Engineer: Which surface of the target, the molecular chaperone DnaK, does this minibinder cover?

Analyst: A mostly helical patch and an adjoining loop, with hydrophobic side chains set among charged ones. Each complex we discuss is a model, so both the structures and the binding outcomes are predicted, not measured.

Engineer: The target sequence is: MADSDRVRELLHAEDAATRRLIATLSSDIKDLSAAREGDNSDDEHDPEGSTLAFERSQADTLLRQSEERLIAIAEAEQRLERGTFGICTLCGNPIPEVRLEIRPYAPTCVACAS

The starting binder is: SPEDREIILRILREFKFYVDNEHMDYLEDMFDRAFSDDGNDELLEELLKELEKIIENHPELREFRKEVEEFMESQ

This is the structural model for those sequences.
């Protein structure tokens, strides 16, 4: 496990990357909504409207996931400050190091993640 | 091989931004098993095939297709 300063730096980088993605997704959703309104006013049968709806749904899913990630990152920072980082919040077992190498904000071990 | 592990780890760190949490749980487990003491080329190949399937469903990850394919052929 990396020392706490390195974990803190990693969590800050994850926060910054996540905030950049949220900004991109928010802009995409706004653009997709505007395109849909224009199509609706001028076109009775538009297969592009169904494609735009799918793209909007994908962007919404990613946005929700990204917003949840920001919360998880903030909670992981609190666990780091309390000295409980790396401990599953549900069962109290160590979180596998591989899991934290990929997602340092993970609050639980795999068994406790549904 | 440590170099192989680092390449896949970097890819997974990008995947997490676009892949849902349940699918990431699965990938992390496959990664851990493939590079464990009991890991082997079959487990690694299984992981790489899963990465290819994910790339097909996530346009944001298209740039990784060549890297994954080249890695599979070098194995």
């Amino acid at each position: 496990m990396a020392d706490s300063d390195r974990v803190r730096e990693l969590l800050h980088a994850e926060d910054a990357a996540t905030r950049r993605l949220i900004a991109t997704l928010s802009s995409d959703i706004k653009d997709l909504s505007a395109a849909r309104e224009g199509d609706n006013s001028d076109d009775e049968h538009d297969p592009e409207g169904s494609t735009l709806a799918f793209e909007r749904s994908q962007a919404d899913t990613l946005l929700r996931q990204s917003e949840e990630r920001l919360i998880a990152i903030a909670e992981a920072e609190q666990r780091l400050e309390r000295g409980t980082f790396g401990i599953c919040t549900l069962c109290g077992n160590p979180i596998p190091e591989v899991r934290l190498e990929i997602r340092p904000y993970a609050p639980t071990c795999v068994a406790c993640a549904s | 091989s440590p170099e192989d592990r680092e390449i896949i780890l970097r890819i997974l760190r990008e995947f997490k931004f676009y892949v849902d949490n349940e699918h990431m749980d699965y990938l992390e487990d496959m990664f851990d098993r493939a590079f464990s003491d009991d890991g082997n080329d079959e487990l690694l190949e299984e992981l790489l095939k899963e990465l290819e399937k994910i790339i097909e469903n996530h346009p944001e990850l298209r740039e990784f297709r060549k890297e994954v394919e080249e890695f599979m052929e070098s194995q």

The first step makes two swaps in the binder's first helix, F17L and Y18N. What happens?

Analyst: Binder Phe17 packs against target Ala17 and Leu21, and binder Tyr18 also rests on Leu21. The pair is predicted to be deleterious. Leu17 only grazes target Leu21 and Arg69, and Asn18 only grazes target Leu62. Lost hydrophobic packing is a likely cause, though neither swap can be blamed alone.

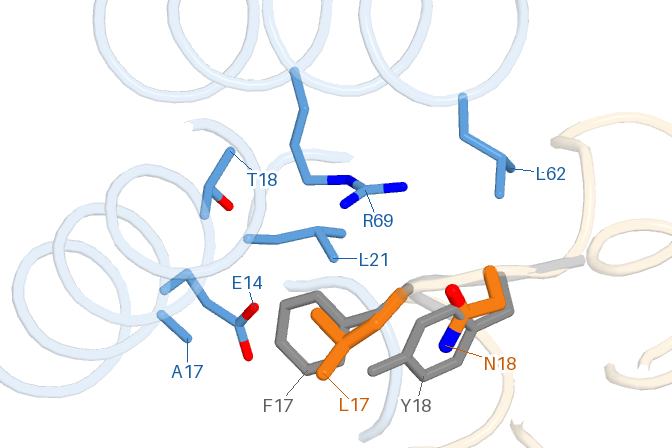
F17L and Y18N near target Ala17, Leu21 and Leu62, with old side chains gray, new ones orange and target residues blue. Each close-up shows one of several predicted models, with close polar atoms joined by dashes; the text follows the consensus of the predictions, so the two can differ.

Engineer: Back on the starting design, what about V19A?

Analyst: Val19, in a binder loop, hydrogen-bonds through its backbone to target Gln65. The swap is predicted to be neutral. Alanine keeps that bond, which needs no particular side chain.

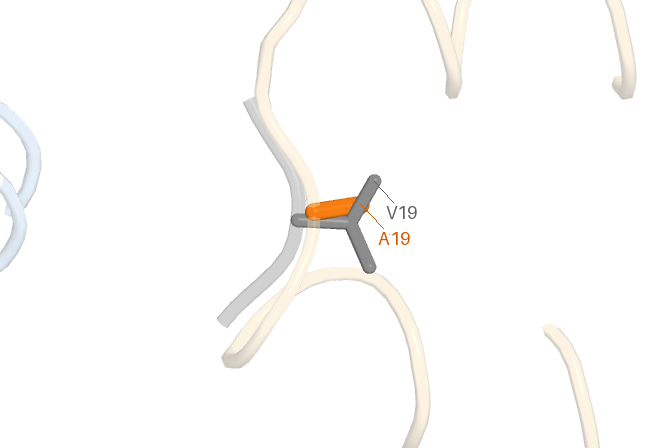
V19A, with no target residue close enough to be drawn.

Engineer: And N21D with D32F, in the second helix?

Analyst: Binder Asn21 hydrogen-bonds to target Arg103, and binder Asp32 lies against target Val98. Predicted affinity decreases. Yet Asp21 gains a salt bridge to Arg103 and backbone hydrogen bonds to it and target Gln65, while Phe32 still touches Val98. These contacts don't explain the decline.

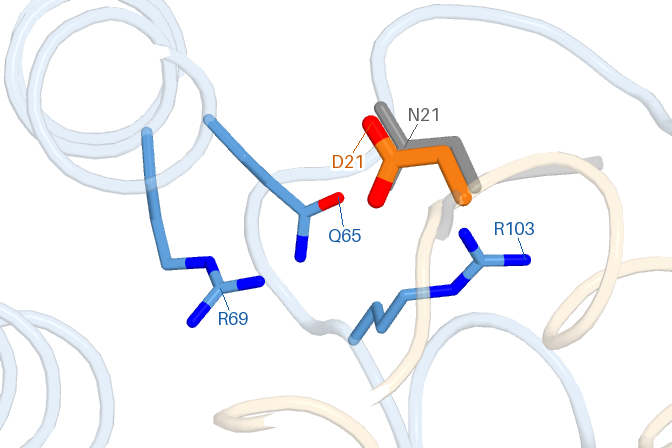
N21D beside target Gln65, Arg69 and Arg103.

Engineer: Suppose D20N is paired with N21H.

Analyst: Binder Asp20 just brushes target Gln65, and Asn21 has its bond to target Arg103. Predicted affinity holds steady. Asn20 makes no lasting contact, while His21 reaches Arg103 through a backbone hydrogen bond, which may be enough here.

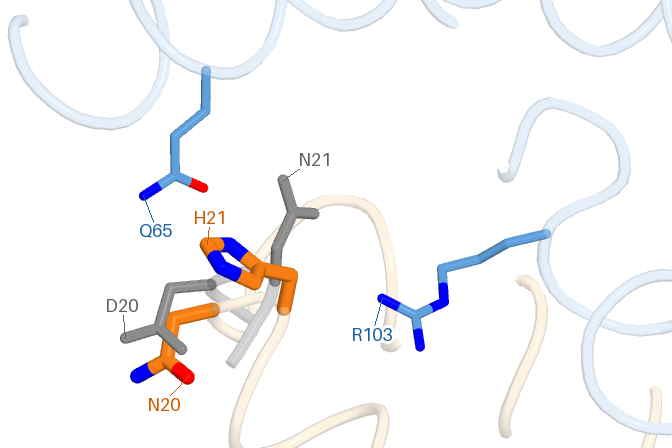
D20N and N21H near target Gln65 and Arg103.

Engineer: How do R5L and L9F fare?

Analyst: In the first helix, binder Arg5 forms a salt bridge with target Glu101, and binder Leu9 packs against target Glu101 and Ile102. Together the swaps are predicted to be neutral. Leu5 loses the bridge, but Phe9 extends its packing to target Val98, and binder Arg13 now pairs with Glu101. Those gains may offset the loss.

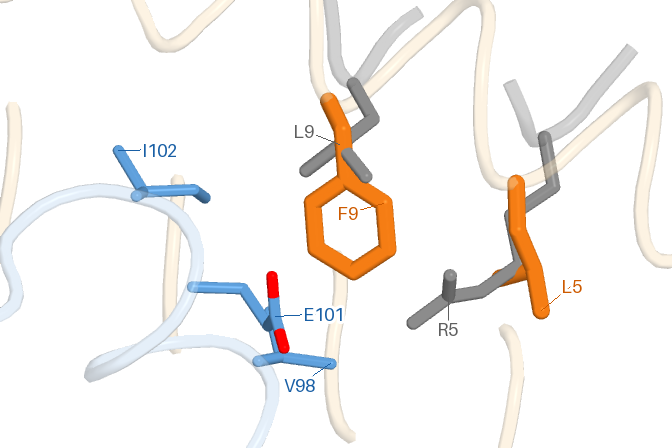
R5L and L9F with target Val98, Glu101 and Ile102.

Engineer: What does E6M do?

Analyst: Binder Glu6 has no stable contact with the target. Binding is predicted to stay much the same. Met6 finds no partner either, presumably because the position lies outside the interface.

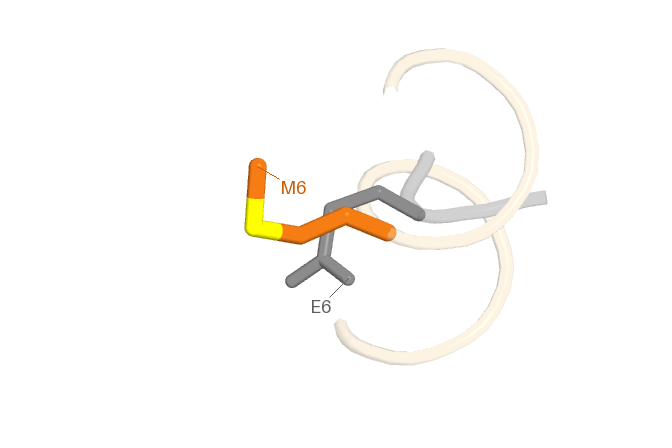
E6M, with no target residue near enough to show.

Engineer: And F31M?

Analyst: Binder Phe31, in the second helix, sits against target Val98. The swap is predicted to be neutral. Methionine packs there too, suggesting that a flexible hydrophobic side chain serves as well as a ring.

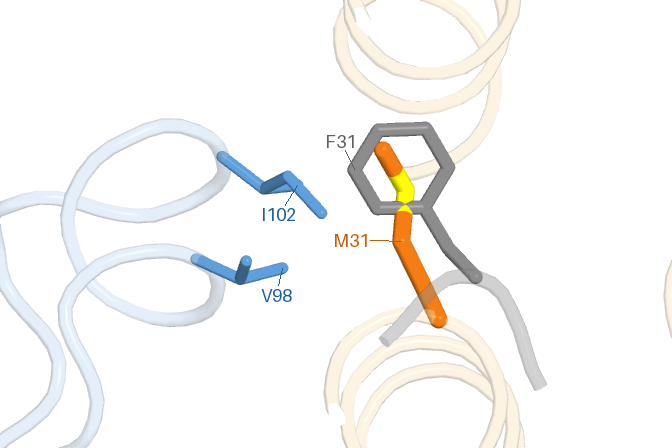
F31M next to target Val98 and Ile102.

Engineer: The next step is K16A, in the first helix.

Analyst: Binder Lys16 forms a salt bridge with target Glu14, hydrogen-bonds to the backbone of target Ile102 and packs against target Arg103. Its own backbone bonds to target Gln65 and Arg69. The swap is predicted to boost binding, and this becomes the best design so far. Ala16 keeps only the Arg69 bond and the Arg103 packing, while binder Arg13 settles against Ile102. Perhaps confining a charged lysine near Arg103 costs more than its bonds repay, but the contacts alone don't account for the gain.

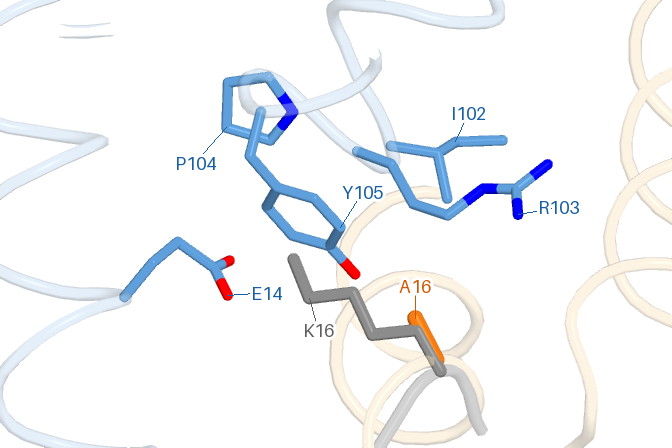
K16A among target Glu14, Ile102, Arg103 and Tyr105.

Engineer: With K16A carried forward, what about N21W?

Analyst: Binder Asn21 still hydrogen-bonds to target Arg103. Predicted affinity is essentially unchanged. Tryptophan spreads across target Gln65, Glu68, Arg69 and Tyr105, but packing on this largely polar surface may only make up for the lost bond.

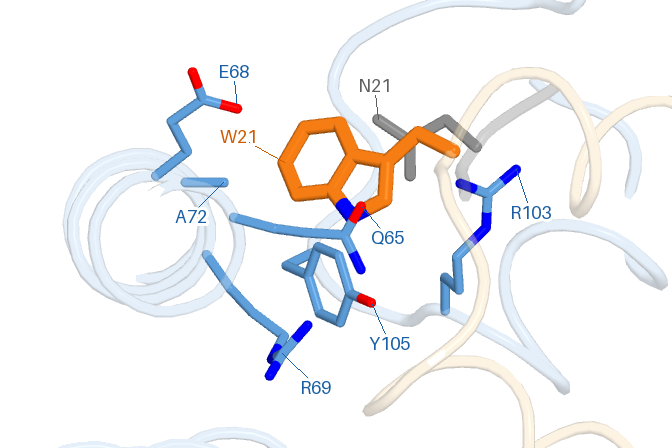
N21W with target Gln65, Glu68, Arg69, Arg103 and Tyr105.

Engineer: And N21R at the same position?

Analyst: It replaces the same asparagine, bonded to target Arg103, and is predicted to be neutral. Arg21 forms a salt bridge with target Glu68 and a backbone hydrogen bond with Arg103. If that bridge is exposed to water, it would be expected to add little.

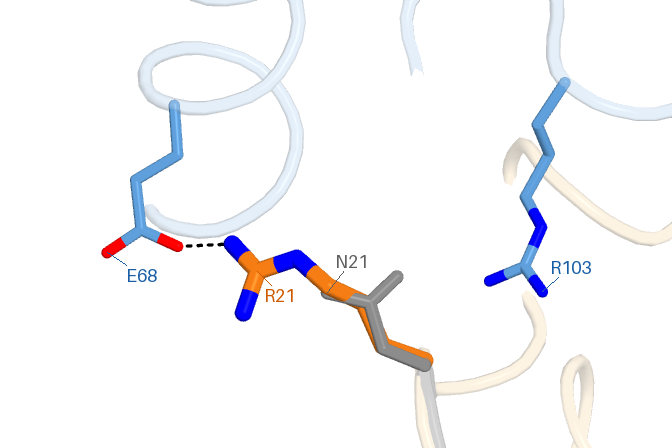
N21R beside target Glu68 and Arg103.

Engineer: How about V19Q, back in the loop?

Analyst: In the best design so far, binder Val19 only skims target Gln65. The swap is predicted to diminish binding. Gln19 makes glancing contact with target Gln65 and Arg69, which leaves the result unexplained. Since alanine was tolerated earlier, a longer polar side chain may suit the loop poorly.

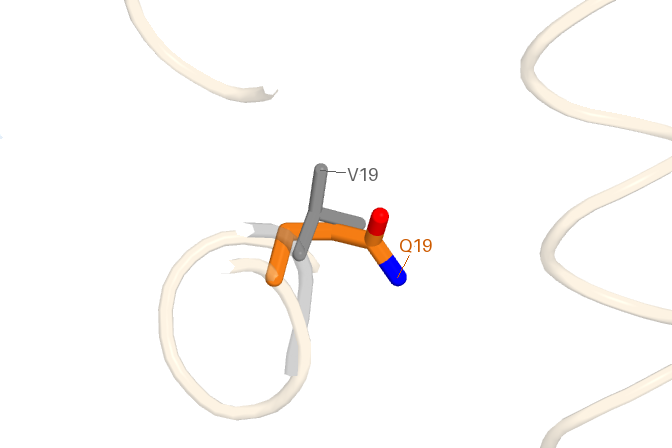
V19Q, with no target residue within drawing range.

Engineer: What comes of L12D?

Analyst: Binder Leu12, in the first helix, packs against target Ile102. Predicted affinity decreases sharply. The modelled complex has no reliable binding arrangement, so no new contacts can be described. Pressing a carboxylate against isoleucine would probably strip away its water without supplying a polar partner.

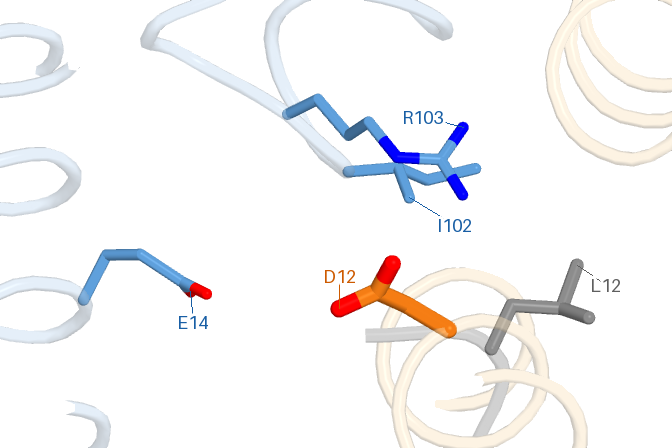
L12D with target Glu14, Ile102 and Arg103.

Engineer: Now E28R together with E60L?

Analyst: Binder Glu28, in the second helix, forms salt bridges with target Arg99 and Arg103 and packs against Arg99 and Ile102. Binder Glu60, in the fourth helix, grazes target Leu62. The combination is predicted to be strongly deleterious. Arg28 packs against target Val98, Arg99 and Ile102, and Leu60 against Leu62, but the bridges are gone. A positive charge among arginines is the likely problem, although this step doesn't separate the swaps.

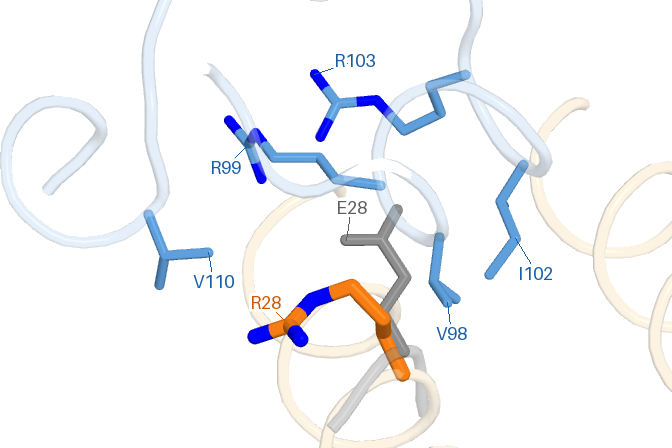
E28R among target Val98, Arg99, Ile102 and Arg103.

Engineer: What about E28M alone?

Analyst: It replaces the same glutamate that bridges target Arg99 and Arg103. This is predicted to diminish binding greatly. Met28 retains the packing against target Arg99 and Ile102 but cannot form salt bridges. That points to the negative charge as the important feature, since even an uncharged replacement fares poorly.

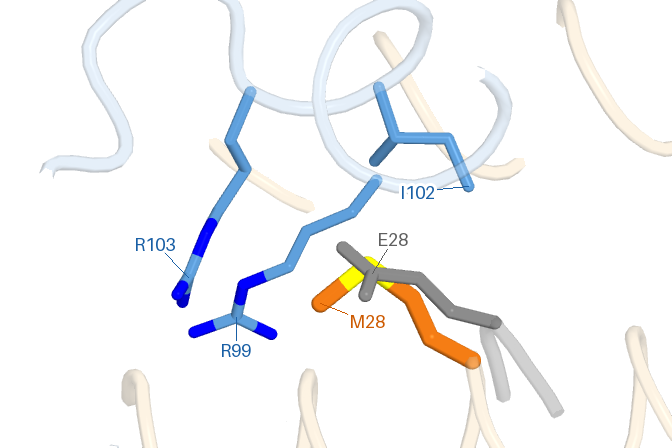
E28M with target Arg99, Ile102 and Arg103.

Engineer: And L9I with E60Q?

Analyst: Binder Leu9 rests on target Glu101 and Ile102, and binder Glu60 is at the fringe of target Leu62. The pair is predicted to be neutral. Ile9 and Gln60 make much the same contacts, so both swaps look conservative.

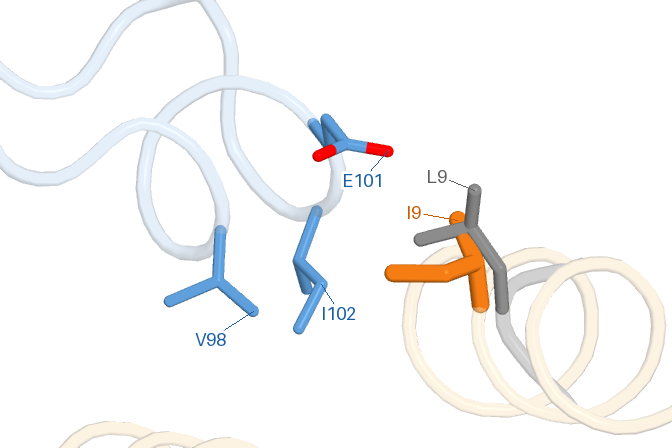
L9I near target Val98, Glu101 and Ile102.

Engineer: What happens when F17L is paired with F71L?

Analyst: Binder Phe17 now packs against target Ala17, Leu21 and Arg69, with a backbone hydrogen bond to Arg69. Binder Phe71, in the fourth helix, has no persistent target contact. The pair is predicted to be beneficial, giving a new best design so far. Leu17 keeps those contacts except for Leu21, and Leu71 stays off the target, so the contacts don't explain the gain and neither swap earns sole credit. The contrast with the first step hints that Y18N was the trouble there, though that design also lacked K16A and F71L.

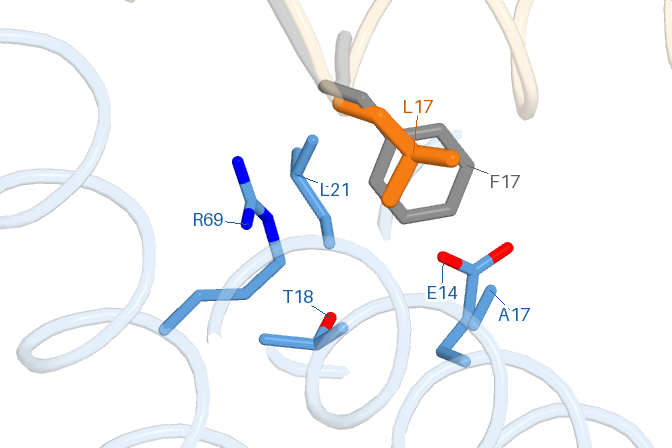
F17L with target Ala17, Leu21 and Arg69.

Engineer: Keeping both swaps, what does N21P do?

Analyst: Binder Asn21 again starts with its hydrogen bond to target Arg103. Predicted affinity barely moves. Pro21 makes a backbone hydrogen bond with Arg103, although binder Tyr18 loses its packing against target Leu62. The asparagine side chain appears dispensable.

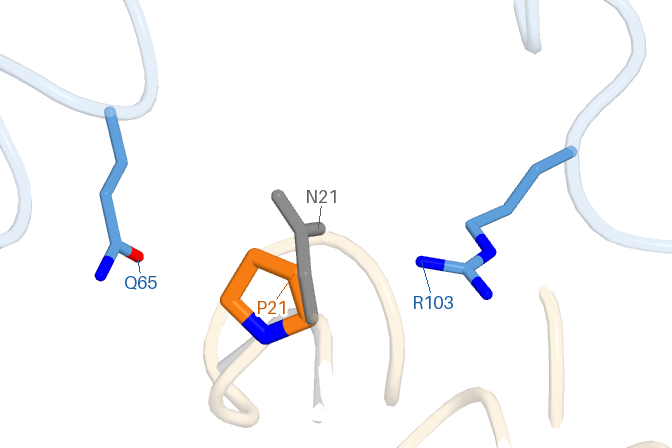
N21P near target Gln65 and Arg103.

Engineer: Which design is best overall?

Analyst: The one carrying K16A, F17L and F71L. It is predicted to bind better than the starting design, and its interface is modelled with confidence.

Its sequence is: SPEDREIILRILREFALYVDNEHMDYLEDMFDRAFSDDGNDELLEELLKELEKIIENHPELREFRKEVEELMESQ

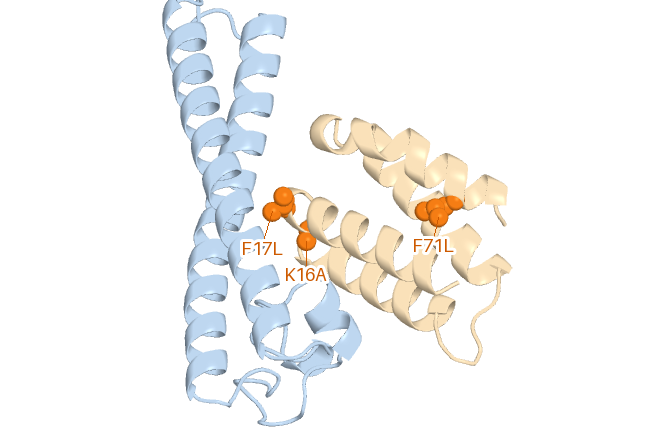
The whole final complex, with the target pale blue, the binder pale orange and the side chains that differ from the start as orange spheres.

Engineer: So what does this target want from a binder?

Analyst: Most clearly, the predictions favor a hydrophobic residue at binder position 12 against target Ile102, and a negative charge at binder position 28 facing target Arg99 and Arg103. Binder Asp25 bridges the same arginines, though it is never swapped. Hydrophobic side chains at binder positions 9 and 31 cover target Ile102 and Val98, with some freedom of shape.

They also favor alanine over lysine at binder position 16, and leucine at 17 when it comes with leucine at 71. Binder Tyr18, against target Leu21 and Leu62, seems worth keeping. Binder position 21 accepts very different side chains, none with a predicted gain.

The predictions argue against aspartate at binder position 12, losing the acid at 28, glutamine at 19, and the pairings of N21D with D32F and F17L with Y18N.